Researcher: The target is a VapC family toxin of a type II toxin-antitoxin system, from Cytophagales.

Target sequence: MILLDTHIWIWWIQAPERLKPTTLHYLDSLPPSEIFINVISCWEVAKLVEKNKIELSESVSDWLANAVNRSGITIIPLEQSIIVDACNLPGTFHNDPADQLIVATARVKKLPLLTADGKILTYGFVQLYKE

Starting binder, a 72-residue minibinder: MAIIKEAKALADRYFRDIPVLYRRTMFVLEEAREKGKSASEIIRELMELYSPYNLDDYEEIKRELERILASQ

Backbone model:
């Protein structure tokens, strides 16, 4: 079981060459129900497109319908326990609400987090998927 | 093998808009060719691959896979 950050999720769907081959093979070999995102990643995809930070192969609405509804992955909602943990993270963590919620999701659900974000990689209070 | 060609055509028809599932299908077919898997093994593995996905057209896909197997 594995939690993806938003960019890893986008890469896995539409830019698999940006993942290490072993990581791609691992993700592609899992039952889709063992791959997790927090619903906040759906909002991040939409914001990245709005700000022209990424380009999708289709409309945001169609991309999300395929990547969420047809994929069989597990979407974790913004549960009360996740929200509280995101606002009480141990140690020092940068002030990005989406990153805080994603890290808190991994902590509360006891899932390894797959990320390329250097701030998350150096955080120390979240289990990371080791590439 | 005729079954690999037909299964690839099925994936082209149903999964062009689901890149992960298209890629996973190609991996199953490549491994099947390398290992000389039977038609029944290939169809079973594809059904197992597709069943956890939330596909509106799953029953149609399942019938197509069964038709492909029967044609062997």
């Amino acid at each position: 079981m594995i939690l993806l950050d938003t960019h890893i999720w986008i890469w896995w769907i539409q830019a698999p060459e940006r993942l290490k081959p072993t990581t791609l093979h691992y993700l592609d070999s899992l039952p889709p129900s063992e791959i997790f995102i927090n619903v906040i990643s759906c909002w991040e995809v939409a914001k990245l497109v709005e700000k022209n930070k990424i380009e999708l192969s289709e409309s945001v609405s169609d991309w999300l319908a395929n990547a969420v509804n047809r994929s069989g992955i597990t979407i974790i909602p913004l549960e009360q326990s996740i929200i509280v943990d995101a606002c009480n993270l141990p140690g020092t963590f940068h002030n990005d609400p989406a990153d805080q919620l994603i890290v808190a999701t991994a902590r509360v659900k006891k899932l390894p987090l797959l990320t390329a974000d250097g701030k998350i990689l150096t955080y120390g209070f979240v289990q990371l998927y080791k590439e | 093998m005729a079954i690999i060609k037909e299964a690839k055509a099925l994936a082209d028809r149903y999964f062009r808009d689901i890149p992960v599932l298209y890629r996973r299908t190609m991996f199953v077919l490549e491994e099947a060719r390398e290992k000389g898997k039977s038609a029944s093994e290939i169809i079973r593995e594809l059904m197992e691959l597709y069943s956890p996905y939330n596909l509106d057209d799953y029953e149609e896909i399942k019938r197509e896979l069964e038709r492909i197997l029967a044609s062997q």

Everything said here about binding comes from computed structures, not from measurements. Take R23K as the opening variant. R23 sits in the binder's helix 2, and lysine keeps the positive charge on a differently shaped side chain. How does it compare with the start?

Modeller: It is expected to be a much weaker binder, so R23 stays. In the starting design, the R23 side chain hydrogen-bonds to the backbone of the target's W12, lies against P16 and forms a salt bridge with D28. With K23, the predicted complex is too uncertain to read any contacts from. Since the charge is kept, a likely reason is that lysine has fewer hydrogen-bonding groups than arginine and cannot do all three jobs.

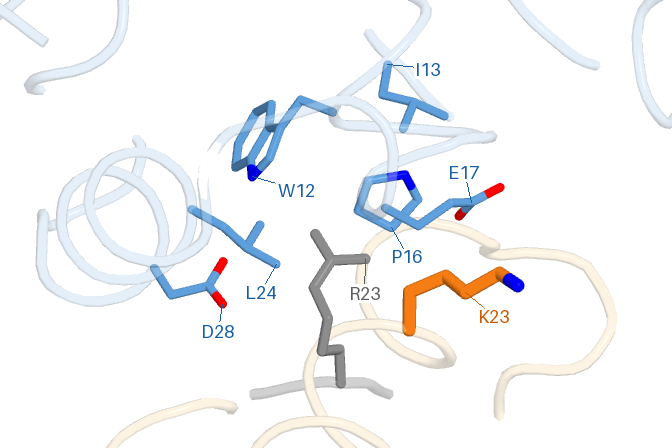
R23K, with the old side chain in gray, the new one in orange and the target's residues, including W12, P16 and D28, in blue. Here and below, any dashes link polar atoms that lie close in one sampled model; the discussion ignores those that don't recur across predictions.

Researcher: One position along in helix 2, R24Y swaps a long, charged side chain for an aromatic one. What happens?

Modeller: The prediction is a weaker binder, though the drop is smaller than for R23K. R24 is kept. Its side chain hydrogen-bonds to the backbone of the target's D28 and rests against that same residue. No reliable placement emerges for Y24. Tyrosine has no positive charge to offer beside the acidic D28, which probably counts against it.

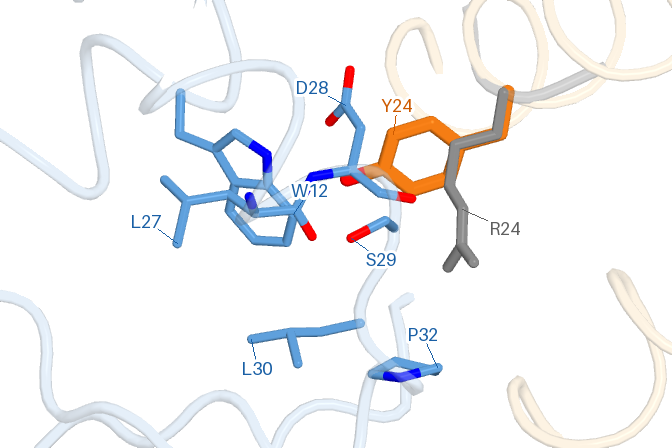
R24Y, with the variant laid onto the earlier design's pose, near the target's D28, L30 and P32.

Researcher: P19L changes the start of helix 2, replacing a rigid proline with a larger, more flexible hydrophobic residue. Does the extra bulk pay?

Modeller: No, this one is expected to bind much more weakly, and P19 remains. The proline makes only slight contact with the target's I13, yet with L19 the modelled interface can no longer be trusted. So little contact is at stake that it doesn't explain the size of the fall. Leucine's greater bulk may be hard to fit here, but that is an inference.

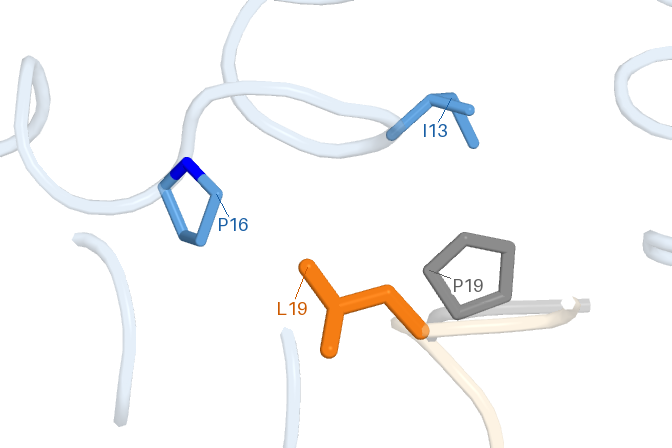
P19L beside the target's I13 and P16.

Researcher: The next variant is P19E + Y53F. One edit puts a negative charge at position 19; the other strips the hydroxyl from a tyrosine in the loop after helix 3. How does the pair do?

Modeller: Much worse: the pair is predicted to be a far weaker binder than the running best, which is still the starting design. Before the edits, P19 grazes the target's I13, while Y53 lies against P32 and S71. Afterwards neither new residue has a dependable position. A charge facing hydrophobic I13 is a plausible problem, but the two edits came together, so neither can be blamed on this evidence.

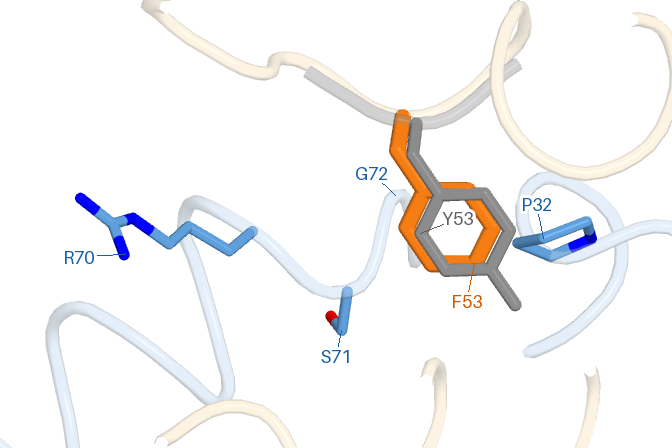
Y53F, from the P19E + Y53F variant, near the target's P32, R70 and S71.

Researcher: D17S works in the loop just before helix 2, trading an acidic side chain for a small polar one. Is the charge missed?

Modeller: Apparently not. The variant is expected to bind about as well as the running best, and with no gain to keep, D17 stays. The aspartate has only a slight contact with the target's N66; serine keeps that and adds an equally light one with E58. With so little contact either way, a near-tie is unsurprising.

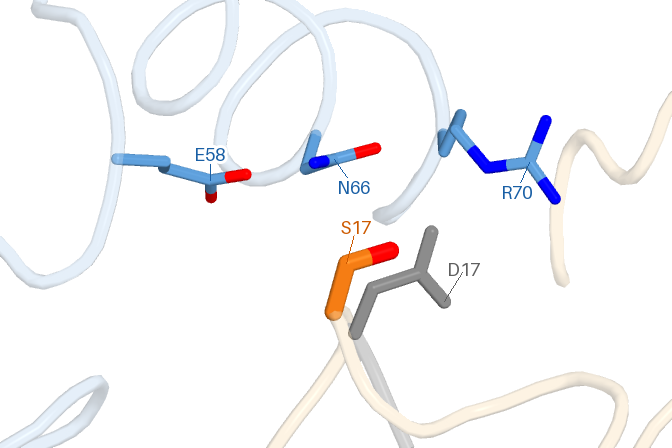
D17S near the target's E58, N66 and R70.

Researcher: P52Q is in helix 3, where a rigid, nonpolar proline gives way to a flexible, polar glutamine. What is its effect?

Modeller: It is expected to be a much stronger binder, and Q52 is carried forward. Position 52 itself changes little, since proline and glutamine both lie against the target's P32. The visible gain is nearby: the binder's N54 now rests on R70 and shares a backbone-to-backbone hydrogen bond with it. Glutamine's flexibility may let the neighbouring loop settle closer, though that is inferred.

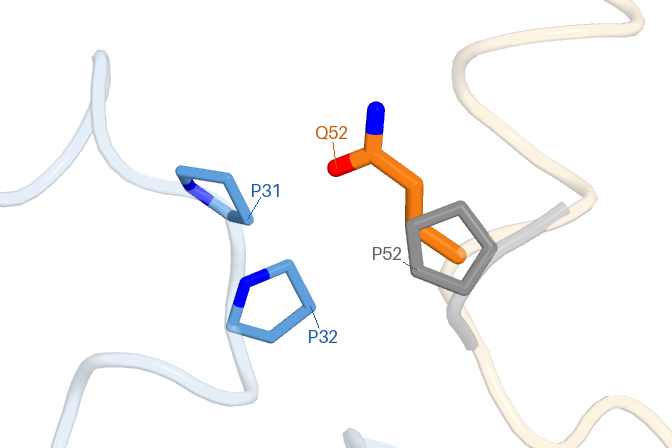
P52Q against the target's P31 and P32.

Researcher: With Q52 in place, Y53H + N54W alters two neighbours in that loop. Histidine is a smaller, more polar ring, and tryptophan is far bulkier than asparagine. Do they fit?

Modeller: The predictions say no, with a much weaker binder expected, and both original residues stay. In the running best, Y53 lies on the target's P32 and S71. N54 hydrogen-bonds through its side chain to the backbone of N69, and also keeps its backbone bond and close contact with R70. None of this can be read confidently in the variant. Tryptophan cannot replace asparagine's side-chain amide, a likely loss, but the edits aren't separated.

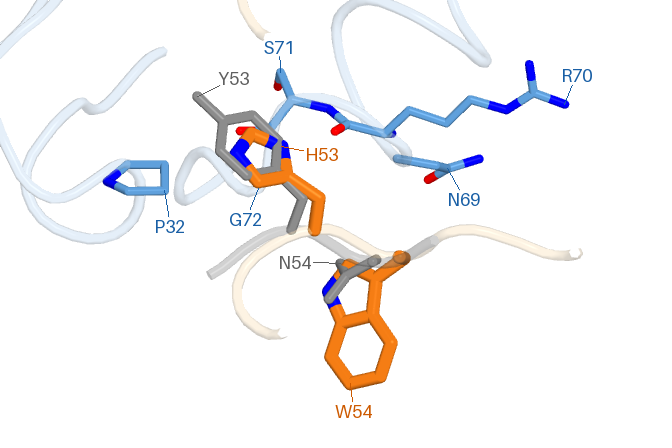
Y53H + N54W near the target's P32, N69, R70 and S71.

Researcher: D17E + I18K returns to the loop before helix 2. The first edit lengthens an acidic side chain, and the second turns a hydrophobic residue into a charged one. What follows?

Modeller: Binding is predicted to be much weaker, so neither edit is kept. In the running best, D17 sits against the target's N66 and forms a salt bridge with R70. E17 loses both and ends up near E58, which is also acidic. K18 still touches R70, as I18 does. The binder's D56 gains a salt bridge with R70, but N54 loses its backbone bond there. Like charges meeting, E17 with E58 and K18 with R70, could explain the fall, without showing which edit matters more.

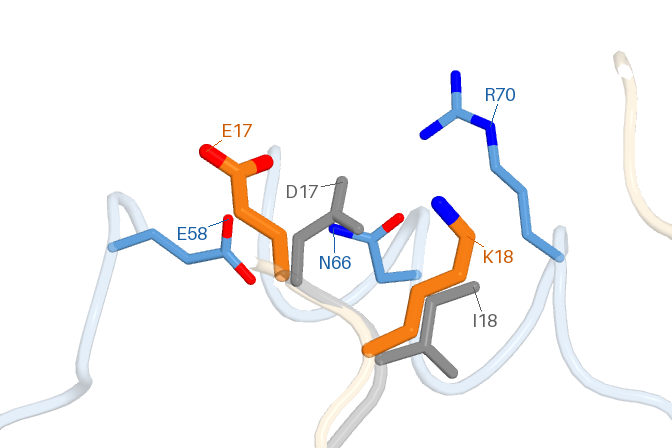
D17E + I18K near the target's E58, N66 and R70.

Researcher: R23V goes back to helix 2 and takes the charge away altogether, leaving a short hydrophobic side chain. Can position 23 tolerate that?

Modeller: Not according to the prediction, which gives a far weaker binder; R23 is retained. The arginine's links to the target's W12 backbone, P16 and D28 are all at stake, and V23 yields no trustworthy interface. Valine can neither pair with D28 nor hydrogen-bond through its side chain, which fits the loss.

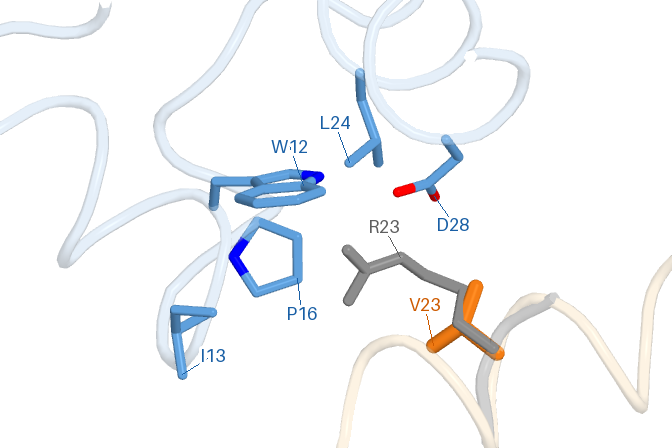
R23V, with the variant laid onto the earlier design's pose, near the target's W12, P16 and D28.

Researcher: Y53Q replaces the loop tyrosine with a polar side chain that has no ring. Is the aromatic needed?

Modeller: It seems to help, because Q53 is expected to make a weaker binder, and Y53 stays. The tyrosine lies firmly on the target's P32 and S71. Glutamine spreads itself thinly over P32, R70, S71 and G72, and N54 loses its backbone hydrogen bond with R70. The likely reason is that a flexible polar chain covers P32 less well than a ring does.

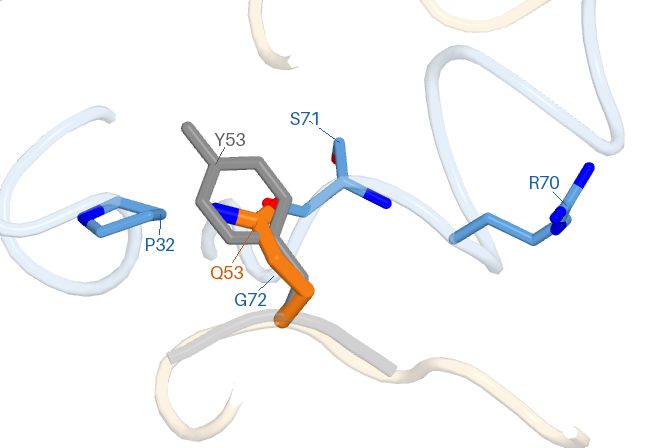
Y53Q near the target's P32, R70, S71 and G72.

Researcher: V20L, in helix 2, stays hydrophobic and is only slightly larger. Does so mild an edit register?

Modeller: Strongly: the variant is expected to be a much weaker binder, and V20 is kept. The valine nestles against the target's W12 and I13, whereas L20 has no pose worth relying on. Since both residues are hydrophobic, size or shape is the probable issue, with little room for a larger side chain.

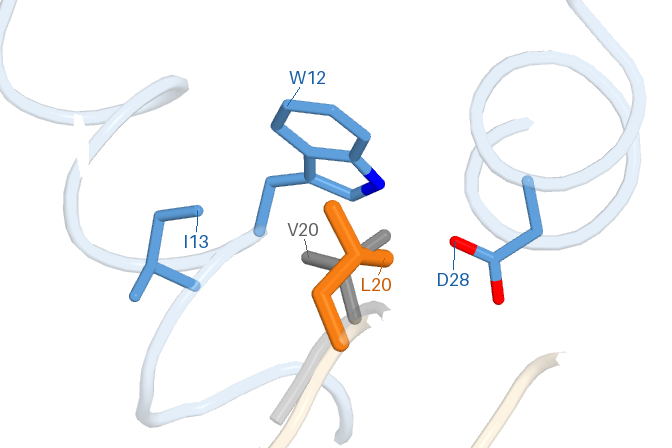
V20L beside the target's W12 and I13.

Researcher: D17R + L55M reverses the charge at position 17 and swaps one hydrophobic residue for another in the loop after helix 3. How does that come out?

Modeller: As a weaker binder, by prediction, so the running best is unchanged. D17 gives up its contact with the target's N66 and its salt bridge with R70. R17 instead forms salt bridges with E58 and D62. At position 55, leucine and methionine alike make only slight contact with R70. The new charge pairs evidently don't make up the difference, but the contacts don't show why, and the edits' effects can't be split.

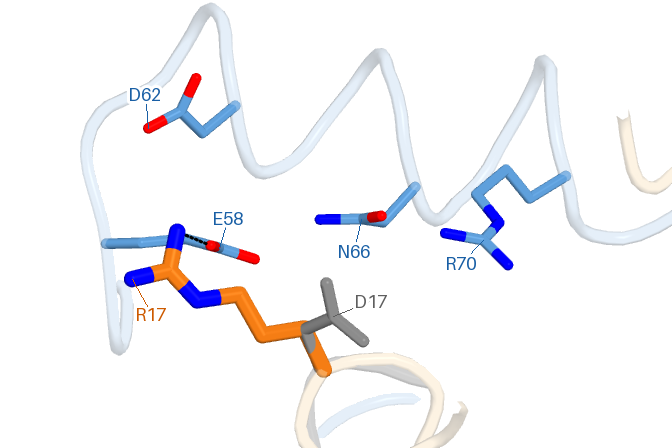
D17R, from the D17R + L55M variant, near the target's E58, D62, N66 and R70.

Researcher: L55I tests position 55 alone, with a side chain of the same size but a different shape. Does it matter?

Modeller: Yes, a weaker binder is expected, and L55 stays. The listed contacts don't explain it: leucine and isoleucine both touch the target's R70 only lightly, and nothing else is seen to change.

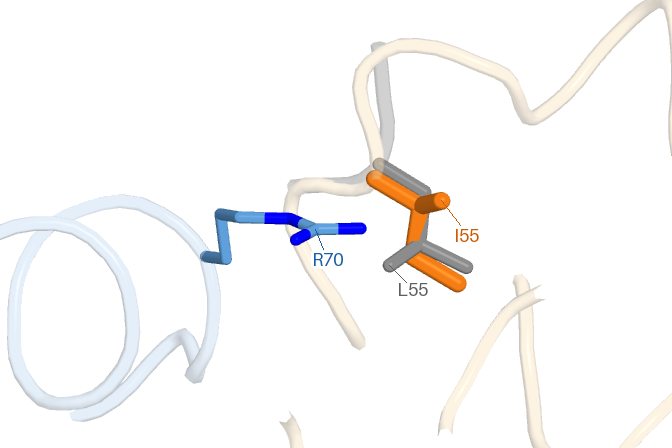
L55I near the target's R70.

Researcher: E6Q + D17N neutralises two acidic residues, one in helix 1 and one in the loop before helix 2. What does removing both charges do?

Modeller: Very little. The variant is expected to bind about as strongly as the running best, which is kept. Position 6 has no lasting contact with the target before or after. D17 loses its salt bridge with the target's R70 and its closer contact with N66, leaving N17 with light touches on E58 and N66. That salt bridge may therefore contribute little, unless E6Q hides a cost.

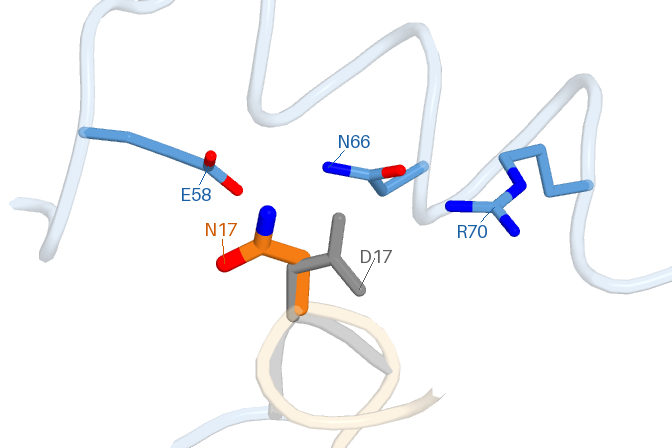
D17N, from the E6Q + D17N variant, near the target's E58, N66 and R70.

Researcher: Y53L keeps position 53 hydrophobic but removes the ring. Is greasiness enough?

Modeller: It appears not to be, as a much weaker binder is predicted; Y53 remains. L53 still lies on the target's P32 and S71, so its own contacts don't account for the result. The losses are elsewhere: D17 leaves N66, P19 leaves I13, and N54 drops its backbone bond with R70. R24 gains a side-chain hydrogen bond to the backbone of L27. A flat ring may support this region better than a branched chain, but that is an inference.

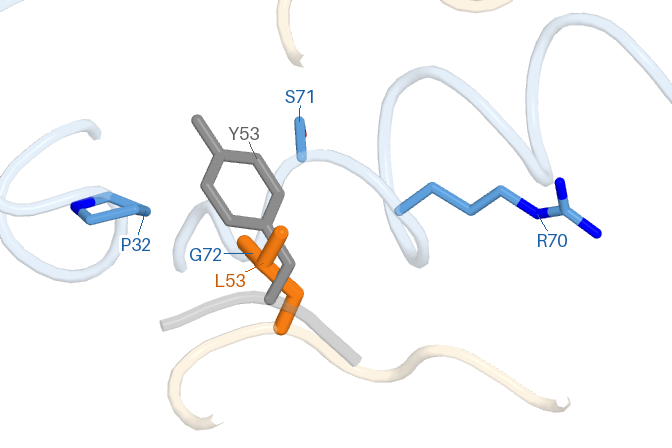
Y53L near the target's P32, R70 and S71.

Researcher: D17A + Y53K removes the acid at 17 and puts a positive charge at 53. What becomes of the interface?

Modeller: It can no longer be modelled with confidence, and the variant is expected to be a far weaker binder. Both edits are dropped. At stake are D17's contacts with the target's N66 and R70, and Y53's with P32 and S71. K53 would bring a positive charge close to R70, a plausible source of repulsion, though the result belongs to the pair.

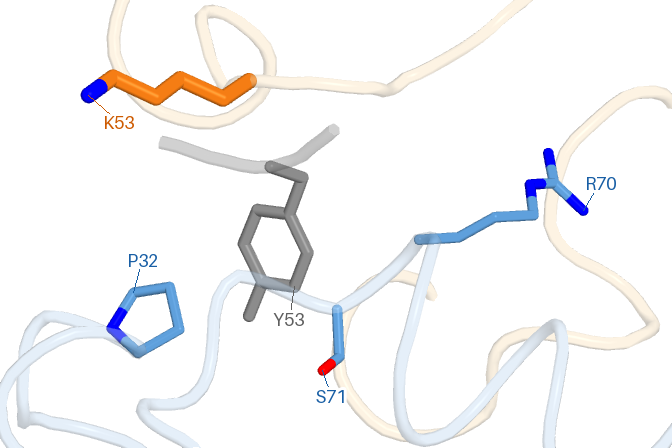
Y53K, from the D17A + Y53K variant, laid onto the earlier design's pose near the target's P32, R70 and S71.

Researcher: Y14D + Y53F brings phenylalanine back at 53, now with Q52 present, and turns a helix 1 tyrosine into an acid. Does this pairing do any better?

Modeller: It does: a stronger binder is expected, and D14 and F53 both join the running best. Position 14 touches the target's R70 only slightly before and after, while F53 keeps the tyrosine's place on P32 and S71. An acid near R70 is favourable in charge, and the ring at 53 survives without its hydroxyl. Which edit brings the gain is unresolved.

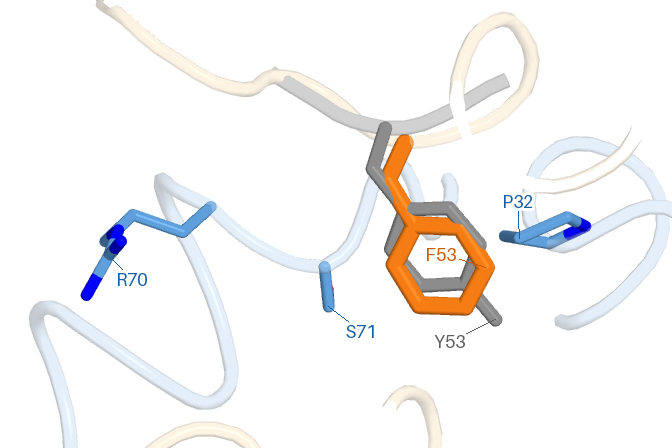
Y53F, from the Y14D + Y53F variant, near the target's P32, R70 and S71.

Researcher: F27Y adds a single hydroxyl to a ring in helix 2. Is that enough to notice?

Modeller: It is, with the variant expected to be a stronger binder, so Y27 is carried forward. F27 has only a passing contact with the target's H25. Y27 hydrogen-bonds to D28 and lies against it. The likely benefit is the hydroxyl, which gives the ring a polar partner that phenylalanine cannot have.

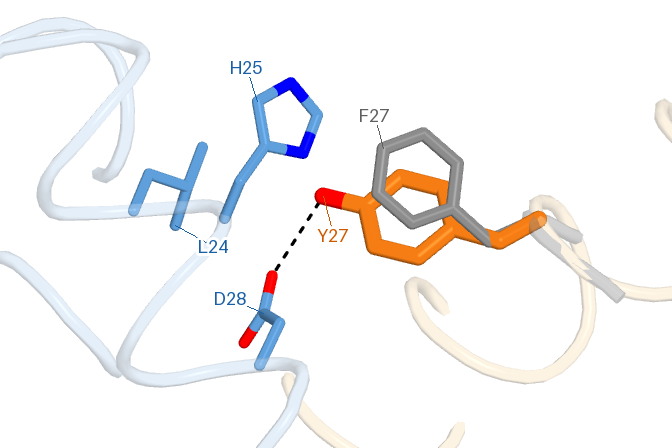
F27Y near the target's L24, H25 and D28.

Researcher: I18L + R24K makes two conservative swaps, one hydrophobic for hydrophobic and one positive charge for another. Where does that leave the design?

Modeller: Ahead of the running best, as the pair is predicted to be a stronger binder; both edits are adopted. L18 keeps I18's contact with the target's R70 and adds one with N66. K24 matches R24, with side-chain hydrogen bonds to the backbone of D28 and L30 and close contact with D28. The added N66 contact may help, but the edits weren't tested apart.

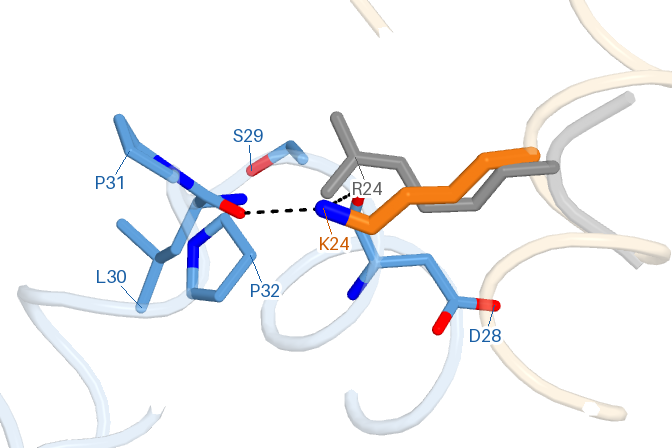
R24K, from the I18L + R24K variant, near the target's D28, L30 and P32.

Researcher: Which design is the overall best, and how does it differ from the start?

Modeller: It is this last variant, which carries Y14D, I18L, R24K, F27Y, P52Q and Y53F. It is expected to be a much stronger binder than the starting design, and its modelled interface is confident.

Final binder: MAIIKEAKALADRDFRDLPVLYRKTMYVLEEAREKGKSASEIIRELMELYSQFNLDDYEEIKRELERILASQ

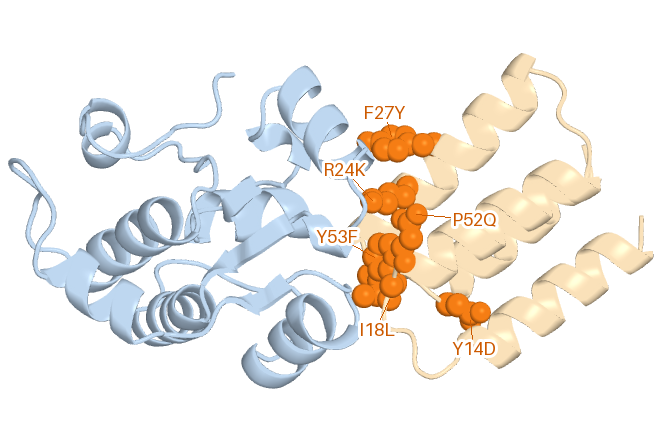
The whole final complex, with the target in pale blue, the binder in pale orange and the side chains that differ from the start as orange spheres.

Researcher: What, then, does this target want from a binder?

Modeller: The predictions favor a helix 2 that keeps arginine at 23, where it reaches the target's W12 backbone, P16 and D28; neither lysine nor valine stands in for it. Position 20 wants a compact valine against W12 and I13, not leucine. Proline is the safe choice at 19, since leucine fails there and glutamate fails in a pair. Position 24 suits a positive side chain near D28, with lysine accepted alongside I18L and tyrosine disfavored. Tyrosine at 27 adds a useful hydrogen bond to D28.

Around the target's P32 and R70, glutamine is favored over proline at 52. An aromatic ring is favored at 53: phenylalanine does well alongside Y14D, whereas glutamine and leucine alone, and histidine and lysine in pairs, all do worse. Asparagine at 54 is worth keeping for its bonds to N69 and R70, though its only replacement came with Y53H. Leucine at 55 beats isoleucine for reasons the contacts don't reveal.

Position 18 favors a hydrophobic residue, with leucine adopted and lysine doing poorly, each as part of a pair. Position 17 is more forgiving: serine costs little, nor does asparagine alongside E6Q, so the aspartate's salt bridge looks dispensable. The things to avoid are lost charge at 23, extra bulk at 19 or 20, and a ringless side chain at 53.